Engineer: The target is the PIN family toxin component of a toxin-antitoxin system from a Chloroflexota bacterium: MTKFVTAVFDTNILVRLRLAKSKAIRKLWDALLAGEFELITSESILAELDRVLHYPRIFDSNRLSDESVAEFIDTLRRKAVLIEELYEVWRVDEDETDNMFLAAALETYADYLVSEDKHLRAIKYYHGVQIVGLAQFQKEIGL

The starting binder is a nanobody: DVQLQASGGGSVQAGGSLRLSCVASQNISDFPLLGWYRQVPGSQRERVALIGEVNTGYAGSVEGRFTISRDNAKNSIYLQMNNLKPEDSAVYYCRALSRRTYWGQGTQVTVSS

Predicted complex (target, then binder):
Amino acid sequence: MTKFVTAVFDTNILVRLRLAKSKAIRKLWDALLAGEFELITSESILAELDRVLHYPRIFDSNRLSDESVAEFIDTLRRKAVLIEELYEVWRVDEDETDNMFLAAALETYADYLVSEDKHLRAIKYYHGVQIVGLAQFQKEIGL
Amino acid sequence: DVQLQASGGGSVQAGGSLRLSCVASQNISDFPLLGWYRQVPGSQRERVALIGEVNTGYAGSVEGRFTISRDNAKNSIYLQMNNLKPEDSAVYYCRALSRRTYWGQGTQVTVSS
């Protein structure tokens, strides 16, 4: 019986999933589509992802289109557990961007918050949520 | 809003079995995640078992002894608890997660040695 793992991804991890530039990232995407772990996200996180994917240095450099961005976000809506953000999260280290990822993880009792942000990574643990990088997360789900 | 009613708790001797039930007021197929959690007074609530559309998962301390299942027709999830130990004593809560999280009121499990 496979272990059931739940995780929140920060915006940069989600961007990497869309760009799919490494074999490790493509394996992670396949694992999500196969249901090997449950991604938790929110409309606020998806809105930030939409905005960041439209930055010229990402959008133009990777030859994205409005349609391809919309399709990716719609796929995430269908494959992830989409939560409604109902309350303000207390600030950890006083970074408001970091607070929305922690809020989603805390509200859902997620196992992991996956981020390469050094501020989030330095916390390591916050009320039962493990804050880990991509490589460690892949190891924890057997990739 | 969704109401969850947990039941099936009680007192048993170590090595015994119990089956917990949780009945939802709406169709449980609407919830991507359902599960059981437990809490001992003075401690944080801990995850015991989860069931999604395809997968199930267990805490390491209960794996092989507990089985989560669902019956969509009865709007219910279950936790079959075998080979119970004193450390399994707790209030057990069911949970349903969609856009919002919903909790049952809990059912007490007491395992005496």

How does it sit?

Analyst: It has no dependable predicted placement on the target. All structures and binding effects here are computed, not measured. Residues are numbered sequentially along each chain, without an antibody scheme, and the parent is the best design so far.

Engineer: Take Asp30Ser in CDR1 with Arg99Ser in CDR3, where neither has a known partner. Does this variant bind more poorly than the parent?

Analyst: Yes, it is predicted to be weaker. It also lacks a reliable placement, so contacts cannot explain why. The starting design remains the parent.

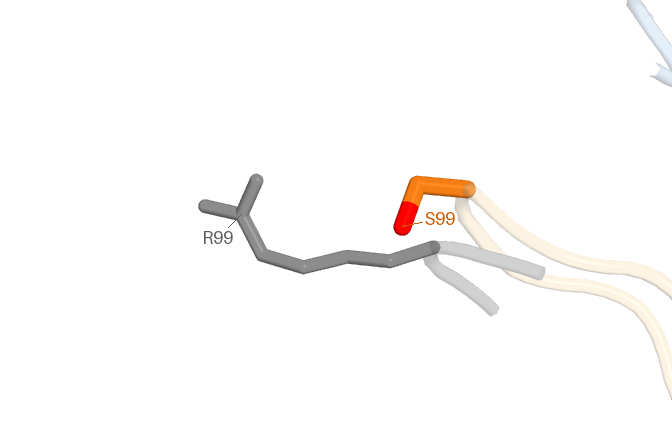
Arg99Ser, with the old binder overlaid on the new pose and no target residue near enough to draw; close-ups show old side chains gray, new ones orange and target residues blue. Dashes in these pictures mark polar contacts in a single prediction; a bond that most other predictions lack is treated as absent in the text.

Engineer: Would Leu50Gly in CDR2 with Arg95Gly in CDR3, again without known partners, beat the parent?

Analyst: Probably not; they are predicted to be about even. Removing both side chains leaves the placement unresolved, and neither mutation is kept.

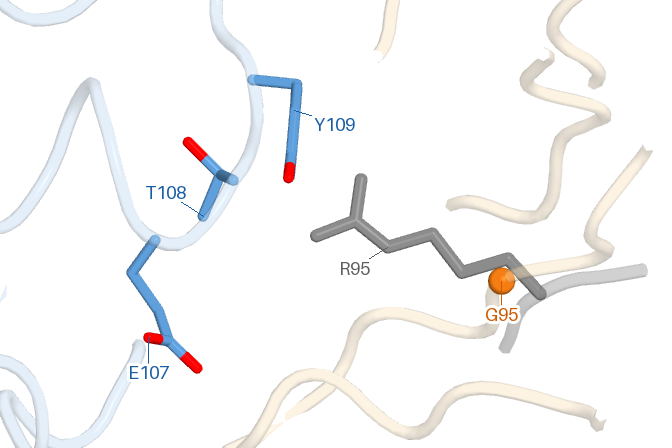
Arg95Gly beside target Glu107, Thr108 and Tyr109.

Engineer: How does Arg99Asn with Thr101Pro compare? Neither CDR3 residue has an established contact.

Analyst: It outperforms the parent in prediction, and both mutations carry forward. A pose emerges: Asn99 hydrogen-bonds to target Glu84, backbone to backbone, and Pro101 rests against target Glu107. Proline may steady the loop for that pairing, though neither mutation can take sole credit.

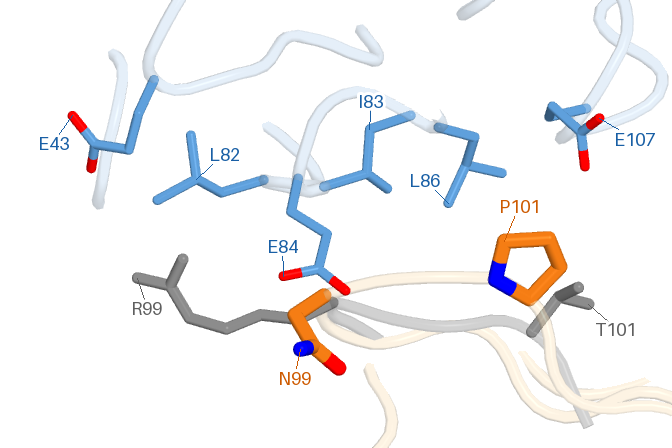
Arg99Asn and Thr101Pro, with target residues including Glu84, Leu86 and Glu107.

Engineer: Arg95 now hydrogen-bonds to the backbone of target Thr108. Does Arg95Tyr improve affinity?

Analyst: Yes, predicted affinity improves greatly, making this the parent. Tyr95 keeps that bond. Binder Leu33 shifts from target Glu38 and Val81 to Thr6, binder Tyr37 bonds to the backbone of target Tyr109, and binder Leu97 reaches target Ile40. The rigid, uncharged ring seems to seat its neighbours better than flexible arginine does.

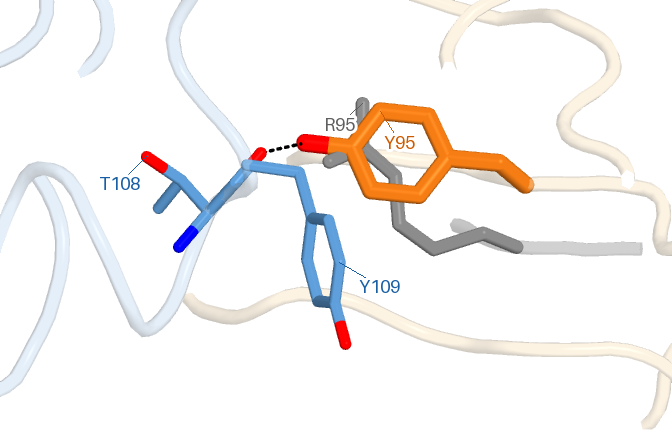
Arg95Tyr beside target Thr108 and Tyr109.

Engineer: Leu33, in CDR1, lies against target Phe4 and Thr6, and Pro101 against target Glu107. Is Leu33Arg with Pro101Ile weaker than the parent?

Analyst: Yes, far weaker by prediction, with no trustworthy pose, so it is dropped. A charge may suit that largely nonpolar patch badly, or the loop may need its proline.

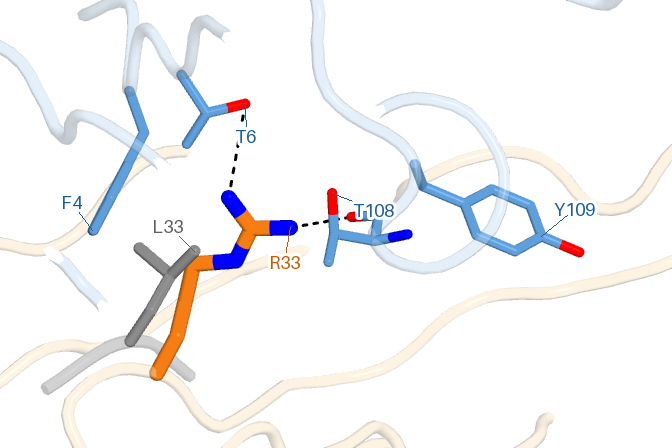
Leu33Arg near target Phe4, Thr6, Thr108 and Tyr109.

Engineer: Gly52, in CDR2, grazes target Phe4, while Asn99 now holds target Glu84 through backbone pairing, another hydrogen bond and close contact. Would Gly52Ile with Asn99Lys beat the parent?

Analyst: Probably not; it is predicted to fall far short and loses its defined placement. Lysine might seem a natural partner for glutamate, but its length may disturb the pairing. Isoleucine could also crowd CDR2.

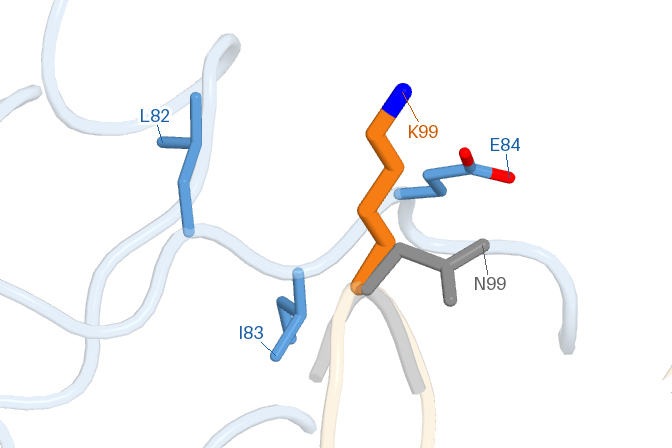
Asn99Lys beside target Leu82, Ile83 and Glu84.

Engineer: Leu97, in CDR3, nestles among target Ile40, Val81, Ile83 and Thr108, and Pro101 meets target Glu107. How does Leu97Phe with Pro101Ala compare?

Analyst: Its predicted binding is far below the parent's, and the pose becomes uncertain. Phenylalanine may overfill that hydrophobic patch, alanine may loosen the loop, or both.

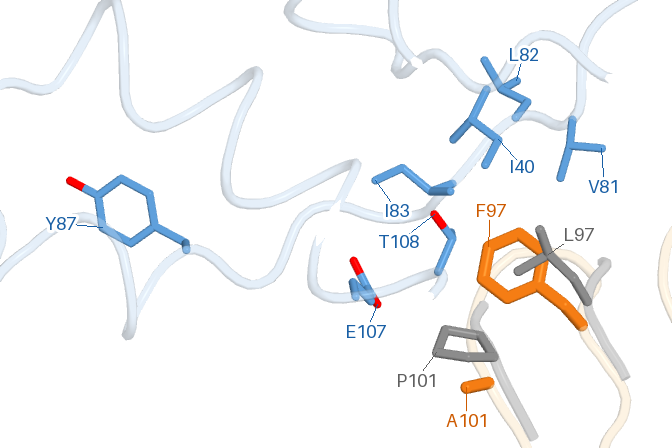
Leu97Phe and Pro101Ala, with target residues including Ile40, Val81, Ile83 and Glu107.

Engineer: Does Thr56Met with Leu97Ile improve affinity? Thr56, in CDR2, only brushes target Phe4, and Leu97 occupies that same patch.

Analyst: No, predicted affinity drops sharply. Met56 stays marginal, while Ile97 keeps target Val81 and Thr108 but loses Ile40 and Ile83. Binder Arg47 gains a bond to target Thr6, but Leu33's contact there and binder Tyr37's backbone bond disappear. Branching nearer the backbone may deny isoleucine the reach of leucine, though Met56 could contribute.

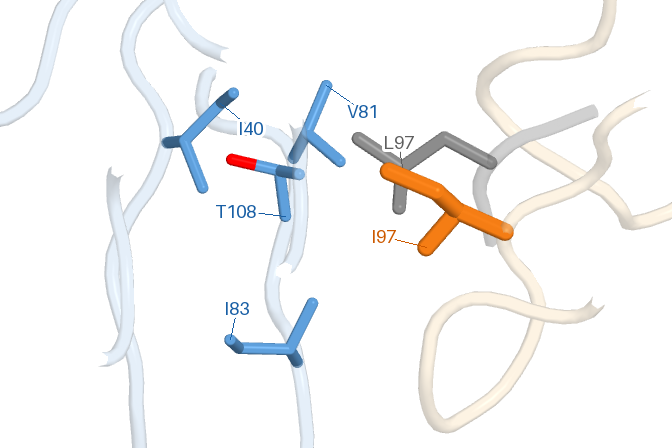
Leu97Ile among target Ile40, Val81, Ile83 and Thr108.

Engineer: Tyr95 bonds to target Thr108, and Asn99 to target Glu84. Is Tyr95Arg with Asn99Ser weaker than the parent?

Analyst: Yes, it is predicted to be much weaker. Arg95 keeps its bond, and Ser99 keeps the backbone pairing and close contact but loses the additional hydrogen bond. The contacts that binder Leu33, Tyr37 and Leu97 gained with tyrosine all vanish, suggesting again that the ring supports the wider interface.

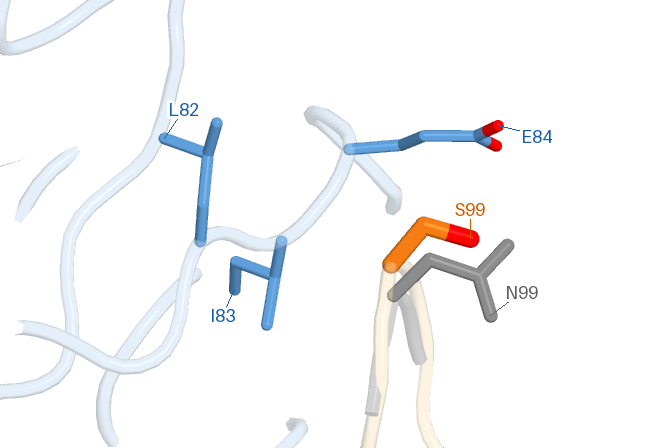
Asn99Ser beside target Leu82, Ile83 and Glu84.

Engineer: Would Thr56Asn with Ser98Phe beat the parent? Thr56 skims target Phe4, and Ser98, in CDR3, skims target Val81, Leu82 and Ile83.

Analyst: Probably not; the prediction falls far short. Both positions remain peripheral, with Asn56 also brushing target Met1. Binder Leu33 loses target Thr6, and binder Tyr37 its backbone bond. The added ring finds no firm contact, but the size of the decline is unexplained.

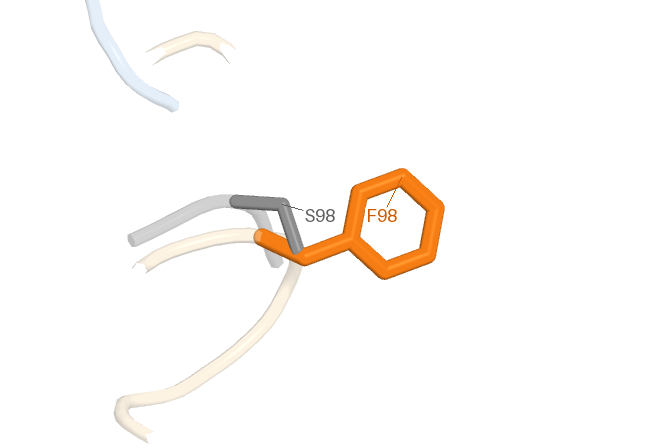
Ser98Phe, with no target residue near enough to draw.

Engineer: How does Gly52Pro with Ser98Ile compare, given their faint contacts with target Phe4 and target Val81 to Ile83, respectively?

Analyst: It falls short of the parent in prediction. Pro52 presses against target Phe4, while Ile98 stays marginal. However, binder Leu33 loses target Thr6, binder Asn55 its bond to target Gly35, and binder Pro101 its contact with target Glu107. Either mutation may shift the loops enough to outweigh the gain.

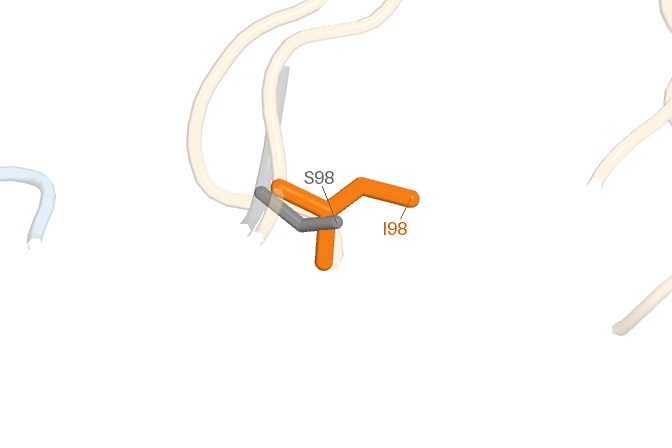
Ser98Ile, with no target residue within drawing range.

Engineer: Ala59, in CDR2, has no lasting contact, and Arg100, in CDR3, leans on target Leu86. Does Ala59Val with Arg100Asn improve affinity?

Analyst: No, predicted affinity is about steady, so the parent stays. Val59 still has no partner, and Asn100 trades target Leu86 for a hydrogen bond to target Glu84, apparently an even exchange.

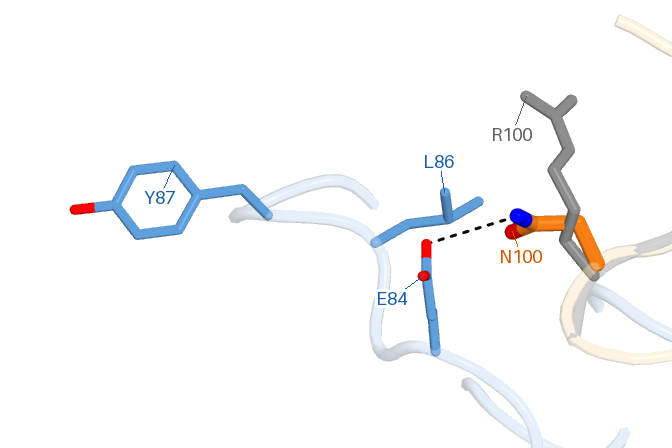
Arg100Asn near target Glu84, Leu86 and Tyr87.

Engineer: Ile51, in CDR2, just reaches target Phe4, and Tyr95 bonds to target Thr108. Is Ile51Leu with Tyr95Ile weaker?

Analyst: Yes, predicted binding is far weaker, without a reliable pose. Isoleucine offers neither a ring nor a side-chain hydrogen bond, making position 95 the likelier cause, though Leu51 is not cleared.

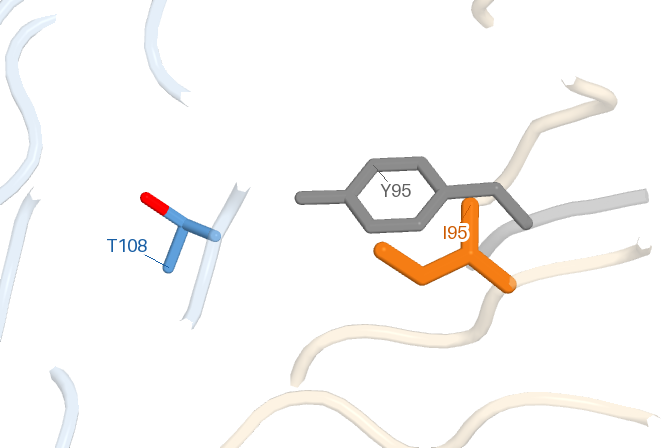
Tyr95Ile beside target Thr108.

Engineer: Asn55, in CDR2, contacts target Phe4 and hydrogen-bonds to the backbone of target Gly35. Would Asn55Phe alone beat the parent?

Analyst: Probably not; it is predicted to fall far short, and its placement is no longer clear. Phenylalanine cannot replace an amide's hydrogen bond and may be too bulky here, even with an aromatic neighbour available.

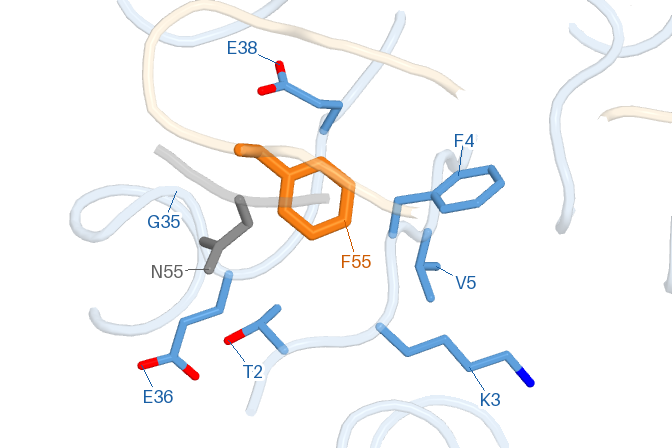
Asn55Phe, with target residues including Phe4, Gly35, Glu36 and Glu38.

Engineer: Glu53, also in CDR2, has no consistent target contact. How does Glu53Ser compare?

Analyst: It is predicted to bind less well than the parent. Ser53 hydrogen-bonds to target Glu38 through both backbone and side chain, binder Arg47 bonds to target Thr6, and binder Glu63 meets target Met1. Yet Leu33's contact with Thr6 and binder Tyr37's backbone bond are lost. The new contacts may draw the binder out of a better fit.

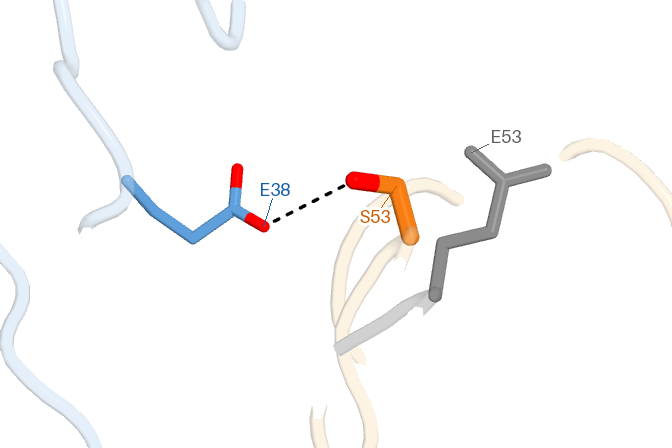
Glu53Ser beside target Glu38.

Engineer: Leu50 rests on target Phe4, while Tyr58, in CDR2, has no regular partner. Does Leu50Ser with Tyr58His improve affinity?

Analyst: No, predicted affinity drops steeply. Ser50 still contacts Phe4, and His58 only grazes target Met1, so the contacts explain little. Small, polar serine may cover the ring less well than leucine.

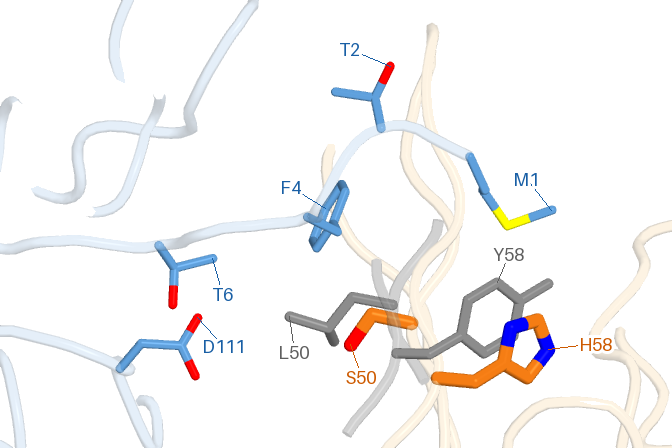
Leu50Ser and Tyr58His, with target residues including Met1, Phe4 and Thr6.

Engineer: Is Tyr95Arg with Pro101Ala weaker than the parent? The old residues meet target Thr108 and Glu107, respectively.

Analyst: Yes, far weaker in prediction, with no settled placement. Arginine at 95 allowed a pose in the variants with Pro101, which hints that the proline helps hold CDR3 in shape.

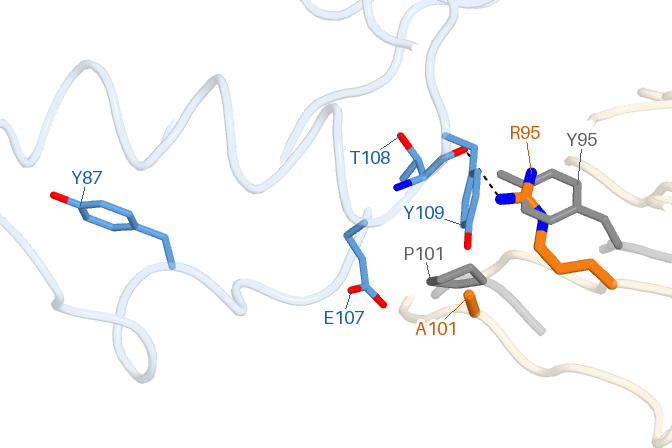
Tyr95Arg and Pro101Ala near target Tyr87, Glu107, Thr108 and Tyr109.

Engineer: Would Tyr95Trp beat the parent, where tyrosine bonds to the backbone of target Thr108?

Analyst: Probably not; it is predicted to fall short. Trp95 touches Thr108 without that bond. Binder Leu33 slips from target Thr6 back to Glu38 and Val81, binder Tyr37 loses its backbone bond, and binder Gln44 its bond to target His127. Aromatic character alone seems insufficient; tyrosine's size and hydroxyl probably both matter.

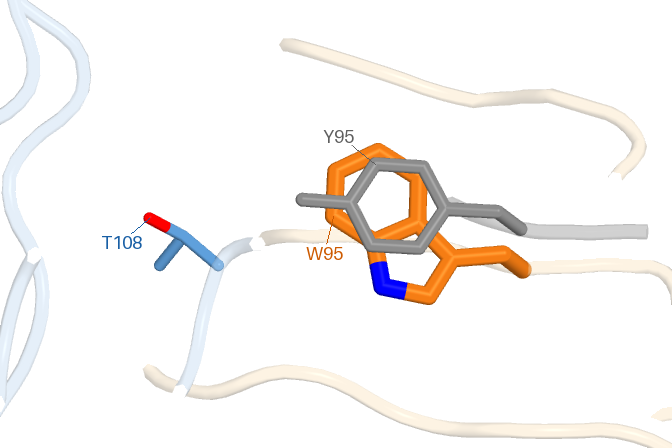
Tyr95Trp beside target Thr108.

Engineer: Which design is best overall?

Analyst: The one carrying Arg95Tyr, Arg99Asn and Thr101Pro. It is predicted to bind far better than the start, with moderate confidence in the interface.

Its sequence is: DVQLQASGGGSVQAGGSLRLSCVASQNISDFPLLGWYRQVPGSQRERVALIGEVNTGYAGSVEGRFTISRDNAKNSIYLQMNNLKPEDSAVYYCYALSNRPYWGQGTQVTVSS

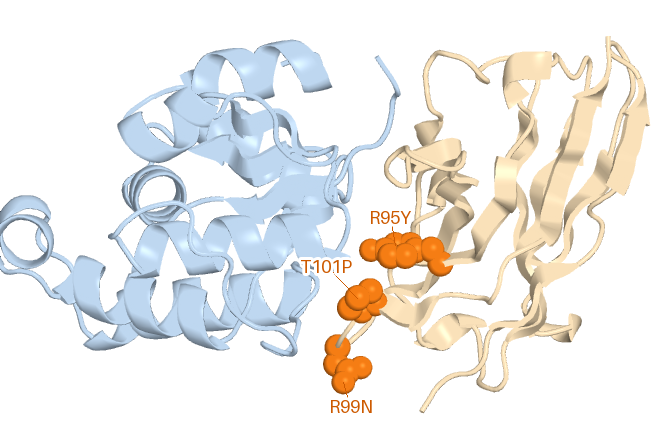
The final complex, with the target pale blue, the binder pale orange and side chains that differ from the start as orange spheres.

Engineer: What does this target want from a binder?

Analyst: In CDR3, the predictions favor tyrosine at 95 bonding to target Thr108's backbone, leucine at 97 in the hydrophobic patch, asparagine at 99 pairing with target Glu84, and proline at 101 against target Glu107. Binder Leu33, Leu50 and Asn55 gather around target Phe4, with Asn55's amide also bonding to target Gly35. Of these positions, only 95 and 55 have single-mutation evidence.

The framework contributes too: binder Tyr37, Arg45 and Trp103 surround target Tyr109, binder Gln44 bonds to target His127 and Gly128, and binder Arg47 forms a salt bridge with target Asp111. Positions 59 and 100 appear more tolerant.

The predictions argue against replacing Tyr95 or putting a bulky hydrophobe at 55 and, less certainly, against charge at 33, reshaping 97 or adding bulk at 52 and 98. They also disfavor new contacts that cost Leu33 its hold on target Thr6 or Tyr37 its bond to target Tyr109.